# Changing a nanobody against a NadR/Ttd14 AAA domain-containing protein

The target is a NadR/Ttd14 AAA domain-containing protein from Acidobacteriota.

Target sequence: MKIAFIGTHGVGKTTLCFELAGALKRQGVHVDIVKEVARLSPLPINRQTSLDAQTWILMTQVAEEIRSAARHQVVVCDRSVLDNYAYMVLACGRQKPIERFVAHWMKTYDLLFKVPMAGAASPDGVRDTDEFFMRSIDELVDTLLAEMKVPYEVLSPDGRADWADVVREVVLKRPELAKLF

Starting nanobody, numbered sequentially rather than by an antibody scheme: QVQLVESGGGLVQAGGSLRLSCAASGFTDDSVFAAWFRRAPGKEREFVAAIILLTGVAYYTDSVKGRFTISRDHAKNTVSLQMNSLRPEDTAVYYCARAGLVLEFLDEEGYDYWGQGTRVTVSA

The two are predicted to dock like this:
């Protein structure tokens, strides 16, 4: 079973991944986490290498998911390939061949949790550059989910304190995990 | 063959409004960012506003915040700048720009295509 947390940076996906993995381990489940790949890139991310670096990040995510799923009952992903593609689109524009692959690969996730931006954006739309990029990725993720018709679970923006409990309850009710042994 | 054409510039009194328009033609549909820049006489070209073409998310320089609105019309491949509450310091040549690959959307060097500019003069 493969589970992913999707959404823009800084919304708490990594914490939710560790909380879910911990809960599954307490139930005796063999679980692994596929961590955010951007920290592992050997390529400098700059104007000249941006597409190669984004492609490497996306394809390394795919490879890590394959490796982890071959060795564990449950894989918990910090991002999906759709998240990585959203960053690629923001940096490099749409890449149609990669977009077709991403649309296919999204079908490999058994559960997707969209983690919303916590806290309200400014009412007048004024942003510093960091908030602009966070919101741009959040909008791109929503747009891509709709275009690719990807089903996902929605976390309530005002329910942040309950997200870990909601995620755990949804996951533990899955028939794949309800069986003995 | 890629062309950006600005329109809507002119003379206006302080406190007035203008709407600039930028029509794009000859584009392959790989642009990510559209922006407006301006150059006042004797100054460097400066960033005014940007928009993500796919999502409509916008960013403004502080001096125009709350007065200017950037928008897009997907069907017409047009980006507009609504300028309200104009001040004499808004007097400049306004340029529209587009990019397919932009890491630094505030910097003019990040944009691949430019219009010829449209003059806006705000009288006291």
């Amino acid at each position: 079973m493969k589970i992913a947390f999707i959404g823009t940076h800084g919304v708490g996906k990594t914490t939710l991944c560790f909380e879910l993995a911990g809960a599954l381990k307490r139930q005796g489940v063999h679980v692994d986490i596929v961590k955010e790949v951007a920290r592992l890139s050997p390529l400098p991310i700059n104007r000249q290498t941006s597409l190669d670096a984004q492609t490497w990040i996306l394809m390394t995510q795919v490879a890590e998911e394959i490796r982890s799923a071959a060795r564990h009952q449950v894989v918990v992903c910090d991002r999906s390939v759709l998240d990585n593609y959203a960053y690629m689109v923001l940096a490099c524009g749409r890449q149609k061949p990669i977009e077709r692959f991403v649309a296919h690969w999204m079908k490999t996730y058994d559960l997707l949790f969209k983690v919303p931006m916590a806290g309200a954006a400014s009412p007048d739309g004024v942003r510093d550059t960091d908030e602009f990029f966070m919101r741009s990725i959040d909008e791109l993720v929503d747009t891509l989910l709709a275009e690719m018709k990807v089903p996902y679970e929605v976390l309530s923006p005002d329910g942040r304190a309950d997200w870990a409990d909601v995620v755990r309850e949804v996951v533990l009710k899955r028939p794949e995990l309800a069986k003995l042994f | 063959q890629v062309q950006l054409v600005e329109s809507g510039g002119g003379l206006v009194q302080a406190g007035g409004s203008l709407r600039l328009s930028c029509a794009a033609s000859g584009f392959t549909d790989d642009s990510v960012f559209a922006a407006w820049f301006r150059r006042a006489p004797g100054k460097e070209r400066e960033f005014v506003a940007a928009i993500i073409l796919l999502t409509g998310v916008a960013y403004y320089t502080d001096s125009v915040k709350g007065r200017f609105t950037i928008s897009r019309d997907h069907a017409k491949n047009t980006v507009s700048l609504q300028m309200n509450s104009l001040r004499p310091e808004d007097t400049a040549v306004y340029y529209c720009a587009r990019a397919g690959l932009v890491l630094e959307f505030l910097d003019e060097e990040g944009y691949d295509y430019w219009g010829q500019g449209t003059r806006v003069t705000v009288s006291a």

All structures and binding outcomes here are computed predictions, not measurements.

## G100W

With G100W, would the binder hold the target more firmly than the starting design, our first reference?

Result: No, it is predicted to hold less firmly. G100 in CDR3 grazes target C92 and G93, and the tryptophan mutant has no reliable pose. There may be no room for a large ring here.

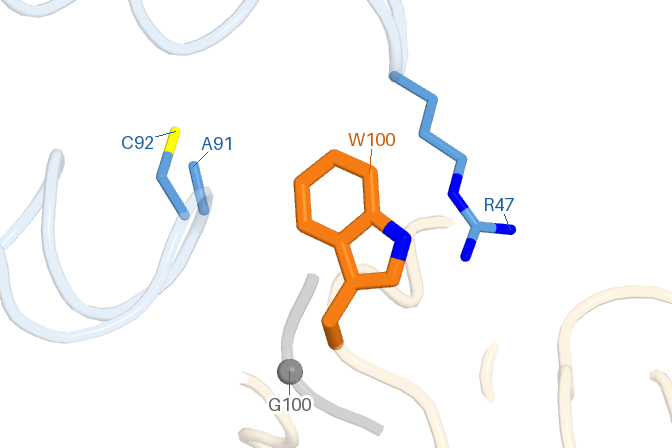
G100W is shown near target R47, A91 and C92, with the old residue gray, the new orange and the target blue. Only one of the repeated predictions is pictured each time, with dashes for its possible hydrogen bonds; some don't hold up in repeat predictions, and the text doesn't count them.

## Y59K

How does the Y59K mutant fare against the reference?

Result: It is predicted to fare worse. Y59 in CDR2 rests against target D128, T129 and F132. Lysine could in principle pair with that aspartate, but its placement is uncertain, suggesting that the ring's broad surface matters more.

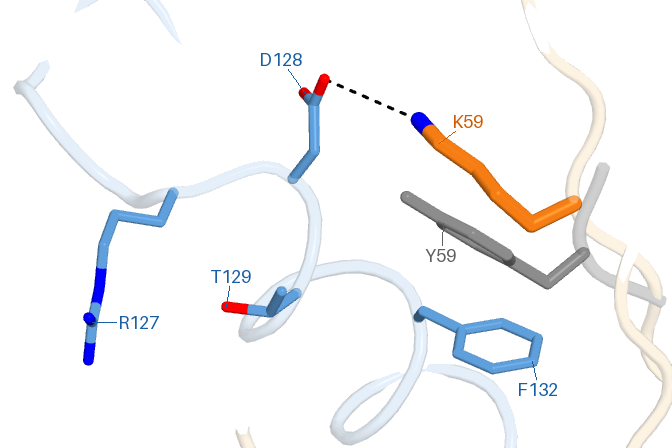
Y59K appears with target D128, T129 and F132.

## F33W

True or false: F33W makes little difference to binding.

Result: True, as modelled. F33 in CDR1 touches target F132. Tryptophan keeps that contact, packs against target L90 and hydrogen-bonds to its backbone. These added contacts bring no clear advantage, and the reference keeps F33.

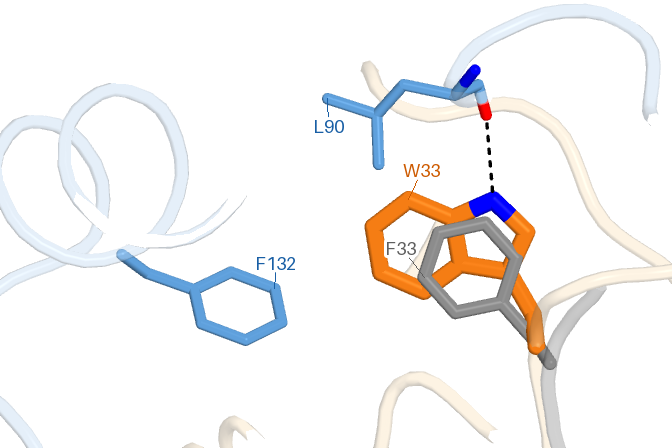
F33W is drawn beside target L90 and F132.

## L54V

Would L54V give the binder a firmer hold?

Result: Yes, a firmer hold is predicted. In CDR2, L54 lies against target R94 and L140, whereas valine meets target V89. Binder T55 and L103 gain contacts with target S136 and F133, respectively, so the shorter side chain may help the loops settle. This mutant becomes the reference.

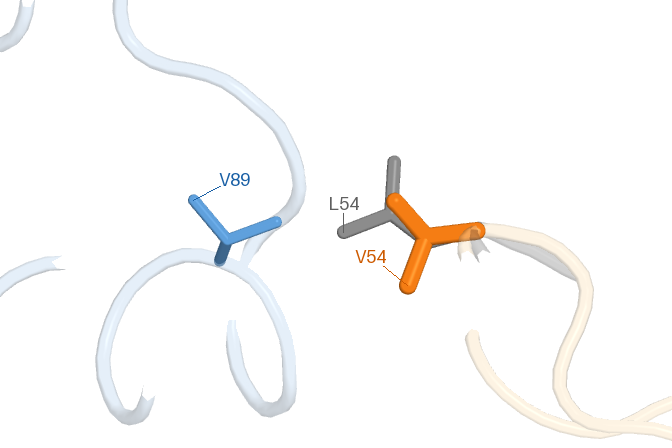
L54V is shown near target V89, with the old binder laid onto the new pose.

## V102W and L103Y

How does a mutant carrying V102W and L103Y fare?

Result: It fares far worse in the prediction. In CDR3, V102 skims target F133 and L103 packs against it. With two aromatics, no dependable pose emerges. Crowding is plausible, but neither change can be blamed alone.

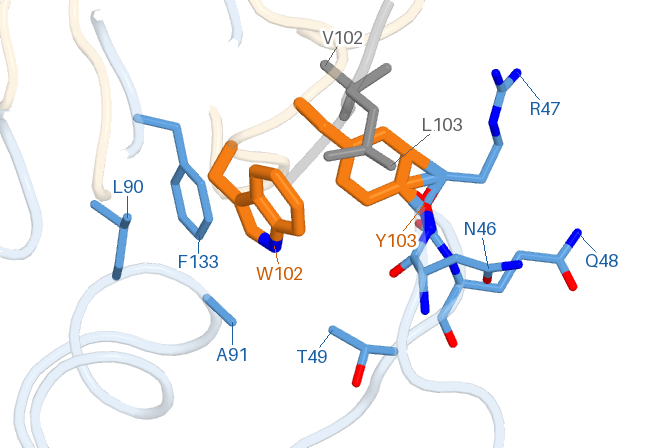
V102W and L103Y appear with target N46, L90, A91 and F133.

## L101N

True or false: L101N leaves binding much as it is.

Result: True, by prediction. Both side chains at this CDR3 position touch target A91, so leucine seems dispensable. The pose shifts: binder V102 gains packing on target L90 and F133, while binder F33 and L103 lose theirs on F133. The reference stays.

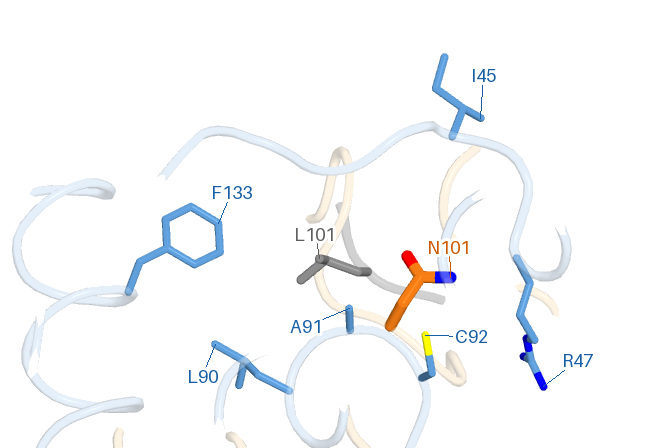
L101N is shown among target L90, A91, C92 and F133.

## V57E and A58V

Would V57E with A58V tighten the binder's grip?

Result: No, the predicted grip is far weaker. In CDR2, V57 sits against target F132, S136 and E139, while A58 just reaches target F132 and R135. The mutant cannot be placed with confidence. Glutamate may be repelled by target E139, although the valine could also be responsible.

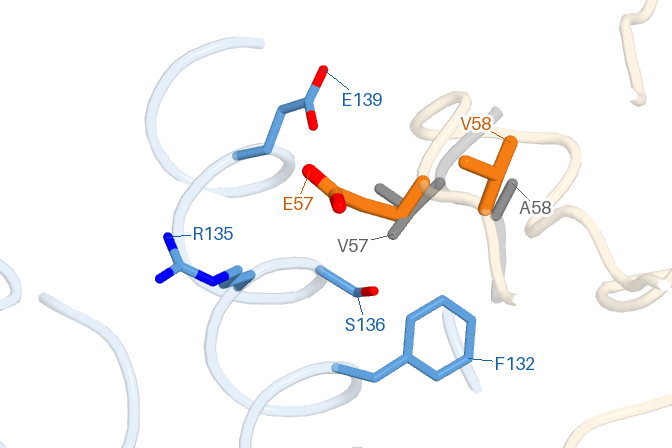
V57E and A58V appear with target F132, R135, S136 and E139.

## A58F

How does A58F compare with the reference?

Result: It is predicted to fare far worse. Binder A58 only brushes target F132 and R135, yet phenylalanine leaves no convincing pose. A light contact need not mean spare room, and the ring may disturb CDR2.

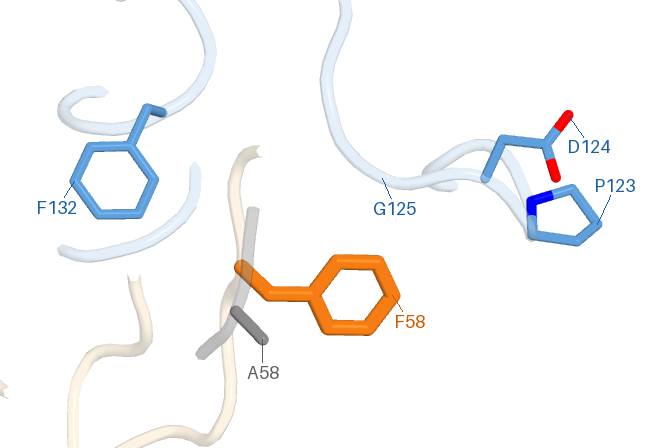
A58F is drawn with target P123, D124, G125 and F132.

## D112G

True or false: D112G has little effect on binding.

Result: True, as computed. Neither residue at this CDR3 position makes lasting contact with the target, which probably explains the tolerance. Binder L101 picks up a contact with target L43, but the change is not carried forward.

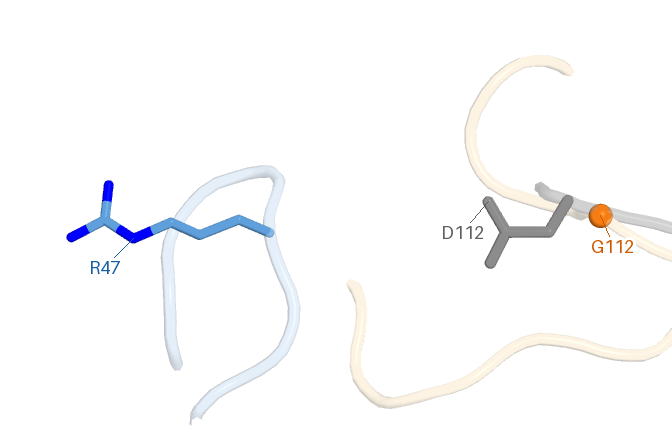
D112G is shown with target R47.

## T55E and L101Y

With T55E and L101Y, would the binder hold on more firmly?

Result: No, it is expected to hold far less firmly. T55 in CDR2 contacts target S136 and L140, and L101 in CDR3 contacts target A91. The mutant has no trustworthy pose. A charge beside a target leucine could be costly, as could tyrosine's bulk, and the pair does not separate them.

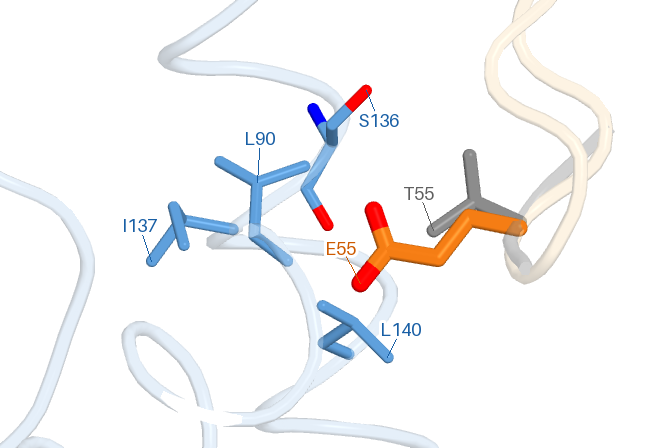
T55E appears near target S136 and L140, with the mutant laid onto the earlier design's pose.

## V32L

How does the V32L mutant fare?

Result: Its predicted binding is worse. V32 in CDR1 leans on target L90, while leucine meets target A91 and C92 instead. Binder T55 also loses target S136, so the longer side chain may nudge the interface out of register.

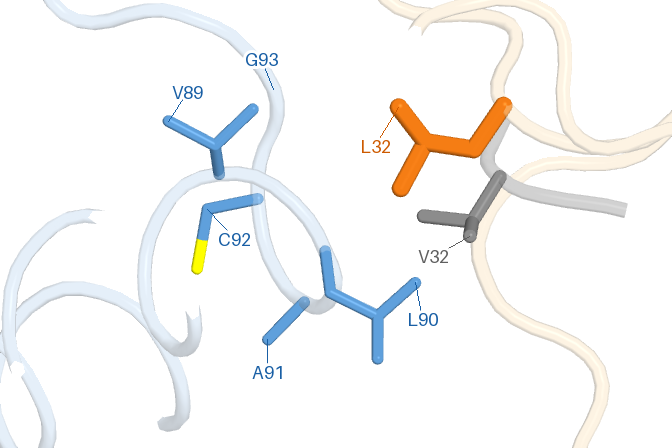
V32L is drawn alongside target L90, A91 and C92.

## F105Y

True or false: F105Y hardly alters binding.

Result: False; predicted binding deteriorates sharply. F105 in CDR3 nestles against target T129, F132 and F133. Tyrosine adds only a hydroxyl, yet the pose becomes uncertain. This largely nonpolar patch may offer that group neither space nor a hydrogen-bond partner.

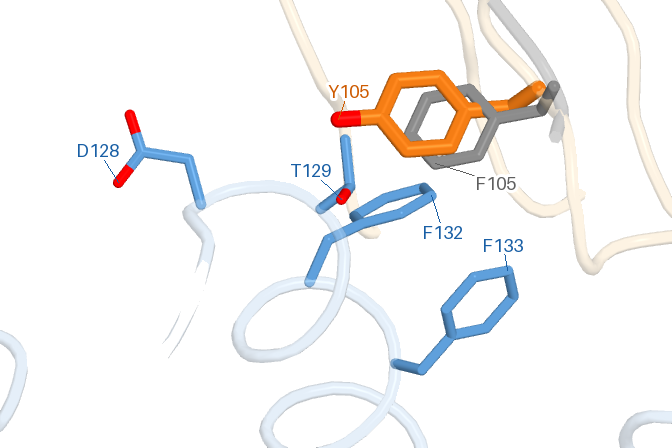
F105Y appears with target T129, F132 and F133, with the mutant laid onto the earlier design's pose.

## I52D

Would I52D strengthen the binder's hold?

Result: No, the modelled hold is far weaker. I52 in CDR2 spans target L90 and F132, and the aspartate mutant finds no reliable pose. Burying a charge between these hydrophobic residues probably strips away its water without compensation.

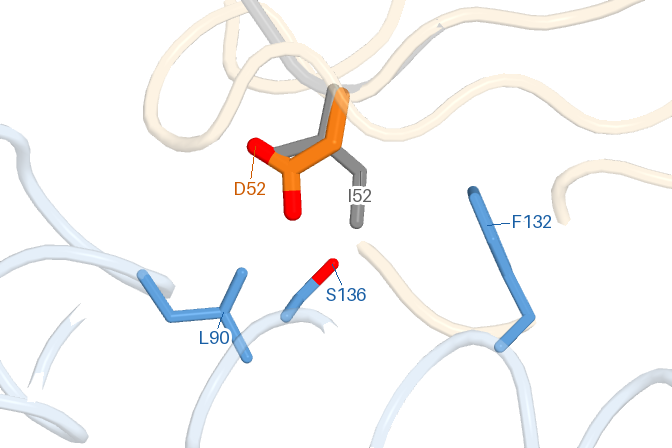
I52D is shown near target L90 and F132, with the mutant laid onto the earlier design's pose.

## L101N and V102M

How does L101N combined with V102M fare?

Result: It is predicted to fare better. In CDR3, N101 keeps the contact with target A91. Where V102 only skims target F133, M102 packs against target L90, F132 and F133 and forms a backbone-to-backbone hydrogen bond with L90. The pose shifts, adding a backbone hydrogen bond between binder A58 and target V126.

Since L101N alone makes little difference, the flexible, nonpolar methionine probably drives the gain, though it may need its new neighbor. Both changes enter the reference.

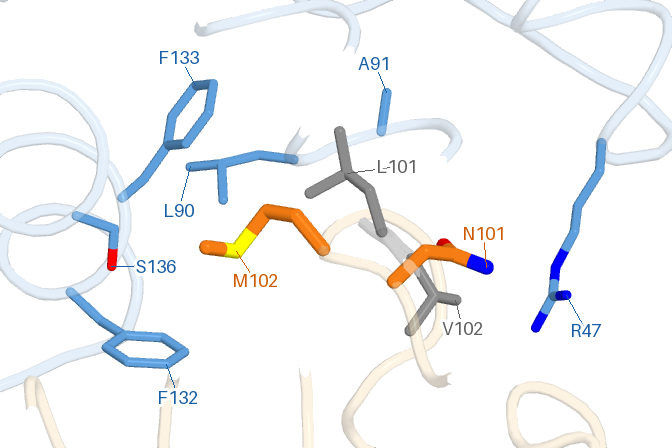
L101N and V102M appear with target L90, A91, F132 and F133, with the old binder laid onto the new pose.

## A58T

True or false: A58T leaves binding nearly unchanged.

Result: False; computed binding falls steeply. Binder A58's backbone bond to target V126 disappears, and threonine merely grazes target F132 and R135. Target D128 gains a salt bridge with binder K65 but also comes near the like charge of binder D62. The branched side chain may push this stretch out of position.

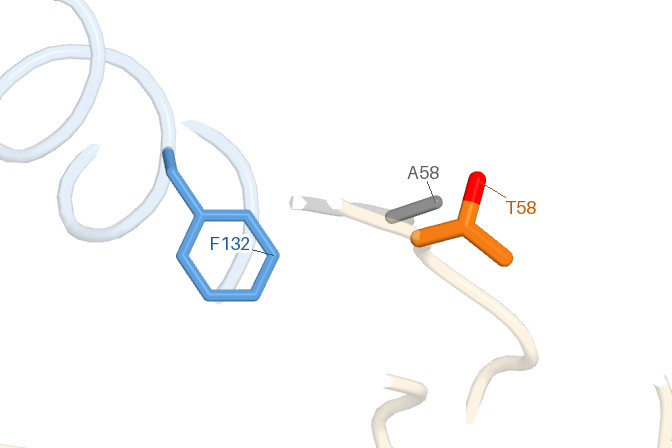
A58T is drawn beside target F132.

## G110Y

Would the binder grip more firmly with G110Y?

Result: No, far less firmly, by prediction. The backbone of G110 in CDR3 hydrogen-bonds to target R47, whereas tyrosine offers only a glancing contact with target I45. Binder A58 also loses its bond to target V126. The loop may need a shape that glycine adopts easily.

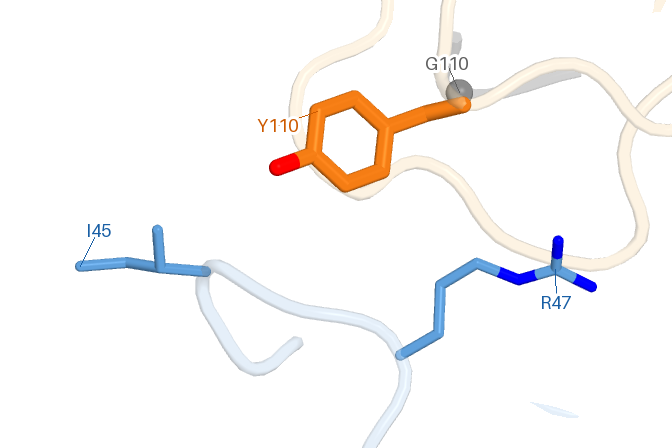
G110Y appears with target I45 and R47, with the old binder laid onto the new pose.

## V54D

How does V54D fare against the reference?

Result: It is expected to fare worse. V54 in CDR2 now lightly touches target R94 and L140. Aspartate forms a salt bridge with that arginine, but the bond between binder A58 and target V126 is lost. The charge pair may not repay the cost of bringing a carboxylate near nonpolar residues.

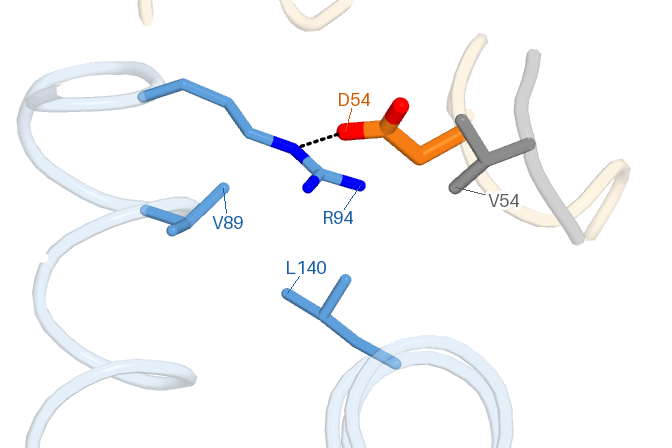
V54D is shown among target V89, R94 and L140.

## F33I

True or false: F33I changes binding very little.

Result: False; predicted binding improves greatly. In the reference, F33 of CDR1 contacts target L90 and F132, and isoleucine keeps only F132. Binder V57 gains target S136 and binder L103 gains target T49, while other contacts go, including binder A58's bond to target V126. A smaller side chain may ease the fit, but the contacts do not explain so large a gain. This mutant becomes the reference.

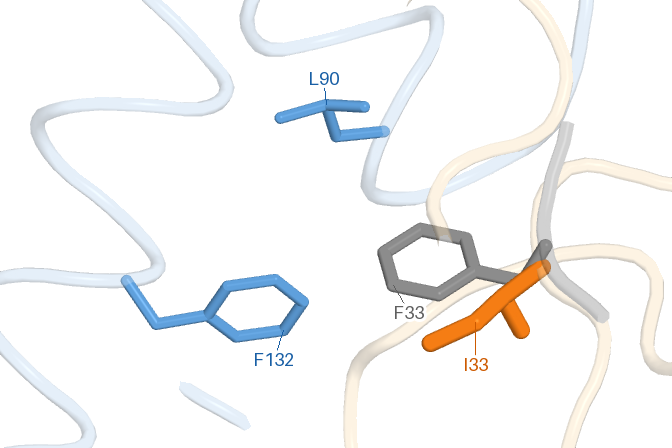
F33I is drawn beside target L90 and F132.

## What the target wants from a binder

The best design carries F33I, L54V, L101N and V102M. It is predicted to bind far better than the start, with a confidently modelled interface.

Its sequence: QVQLVESGGGLVQAGGSLRLSCAASGFTDDSVIAAWFRRAPGKEREFVAAIILVTGVAYYTDSVKGRFTISRDHAKNTVSLQMNSLRPEDTAVYYCARAGNMLEFLDEEGYDYWGQGTRVTVSA

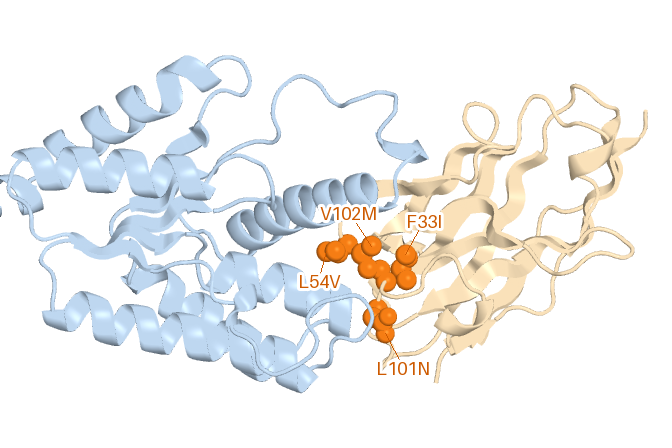
The whole complex shows the target in pale blue and the binder in pale orange, with side chains that differ from the start as orange spheres.

The predictions favor hydrophobic packing around target L90, F132 and F133, supplied by binder V32, I33, I52, M102 and F105. Binder Y59 adds a ring against target D128, T129 and F132, while binder T55 and V57 follow the target helix toward E139 and L140.

Fit appears to matter more than bulk. The binder does best with valine at 32 and 54, isoleucine at 33 and methionine at 102, paired with asparagine at 101. It also does best keeping A58, G100 and G110 small, while position 112 tolerates glycine.

The predictions disfavor charge at binder positions 52, 54 and 59, and a hydroxyl on the ring at 105. Glutamate at 55 or 57 and aromatics at 101 to 103 are suspect too, though seen only in paired changes. Overall, they favor a close nonpolar fit over an added salt bridge or a bigger ring.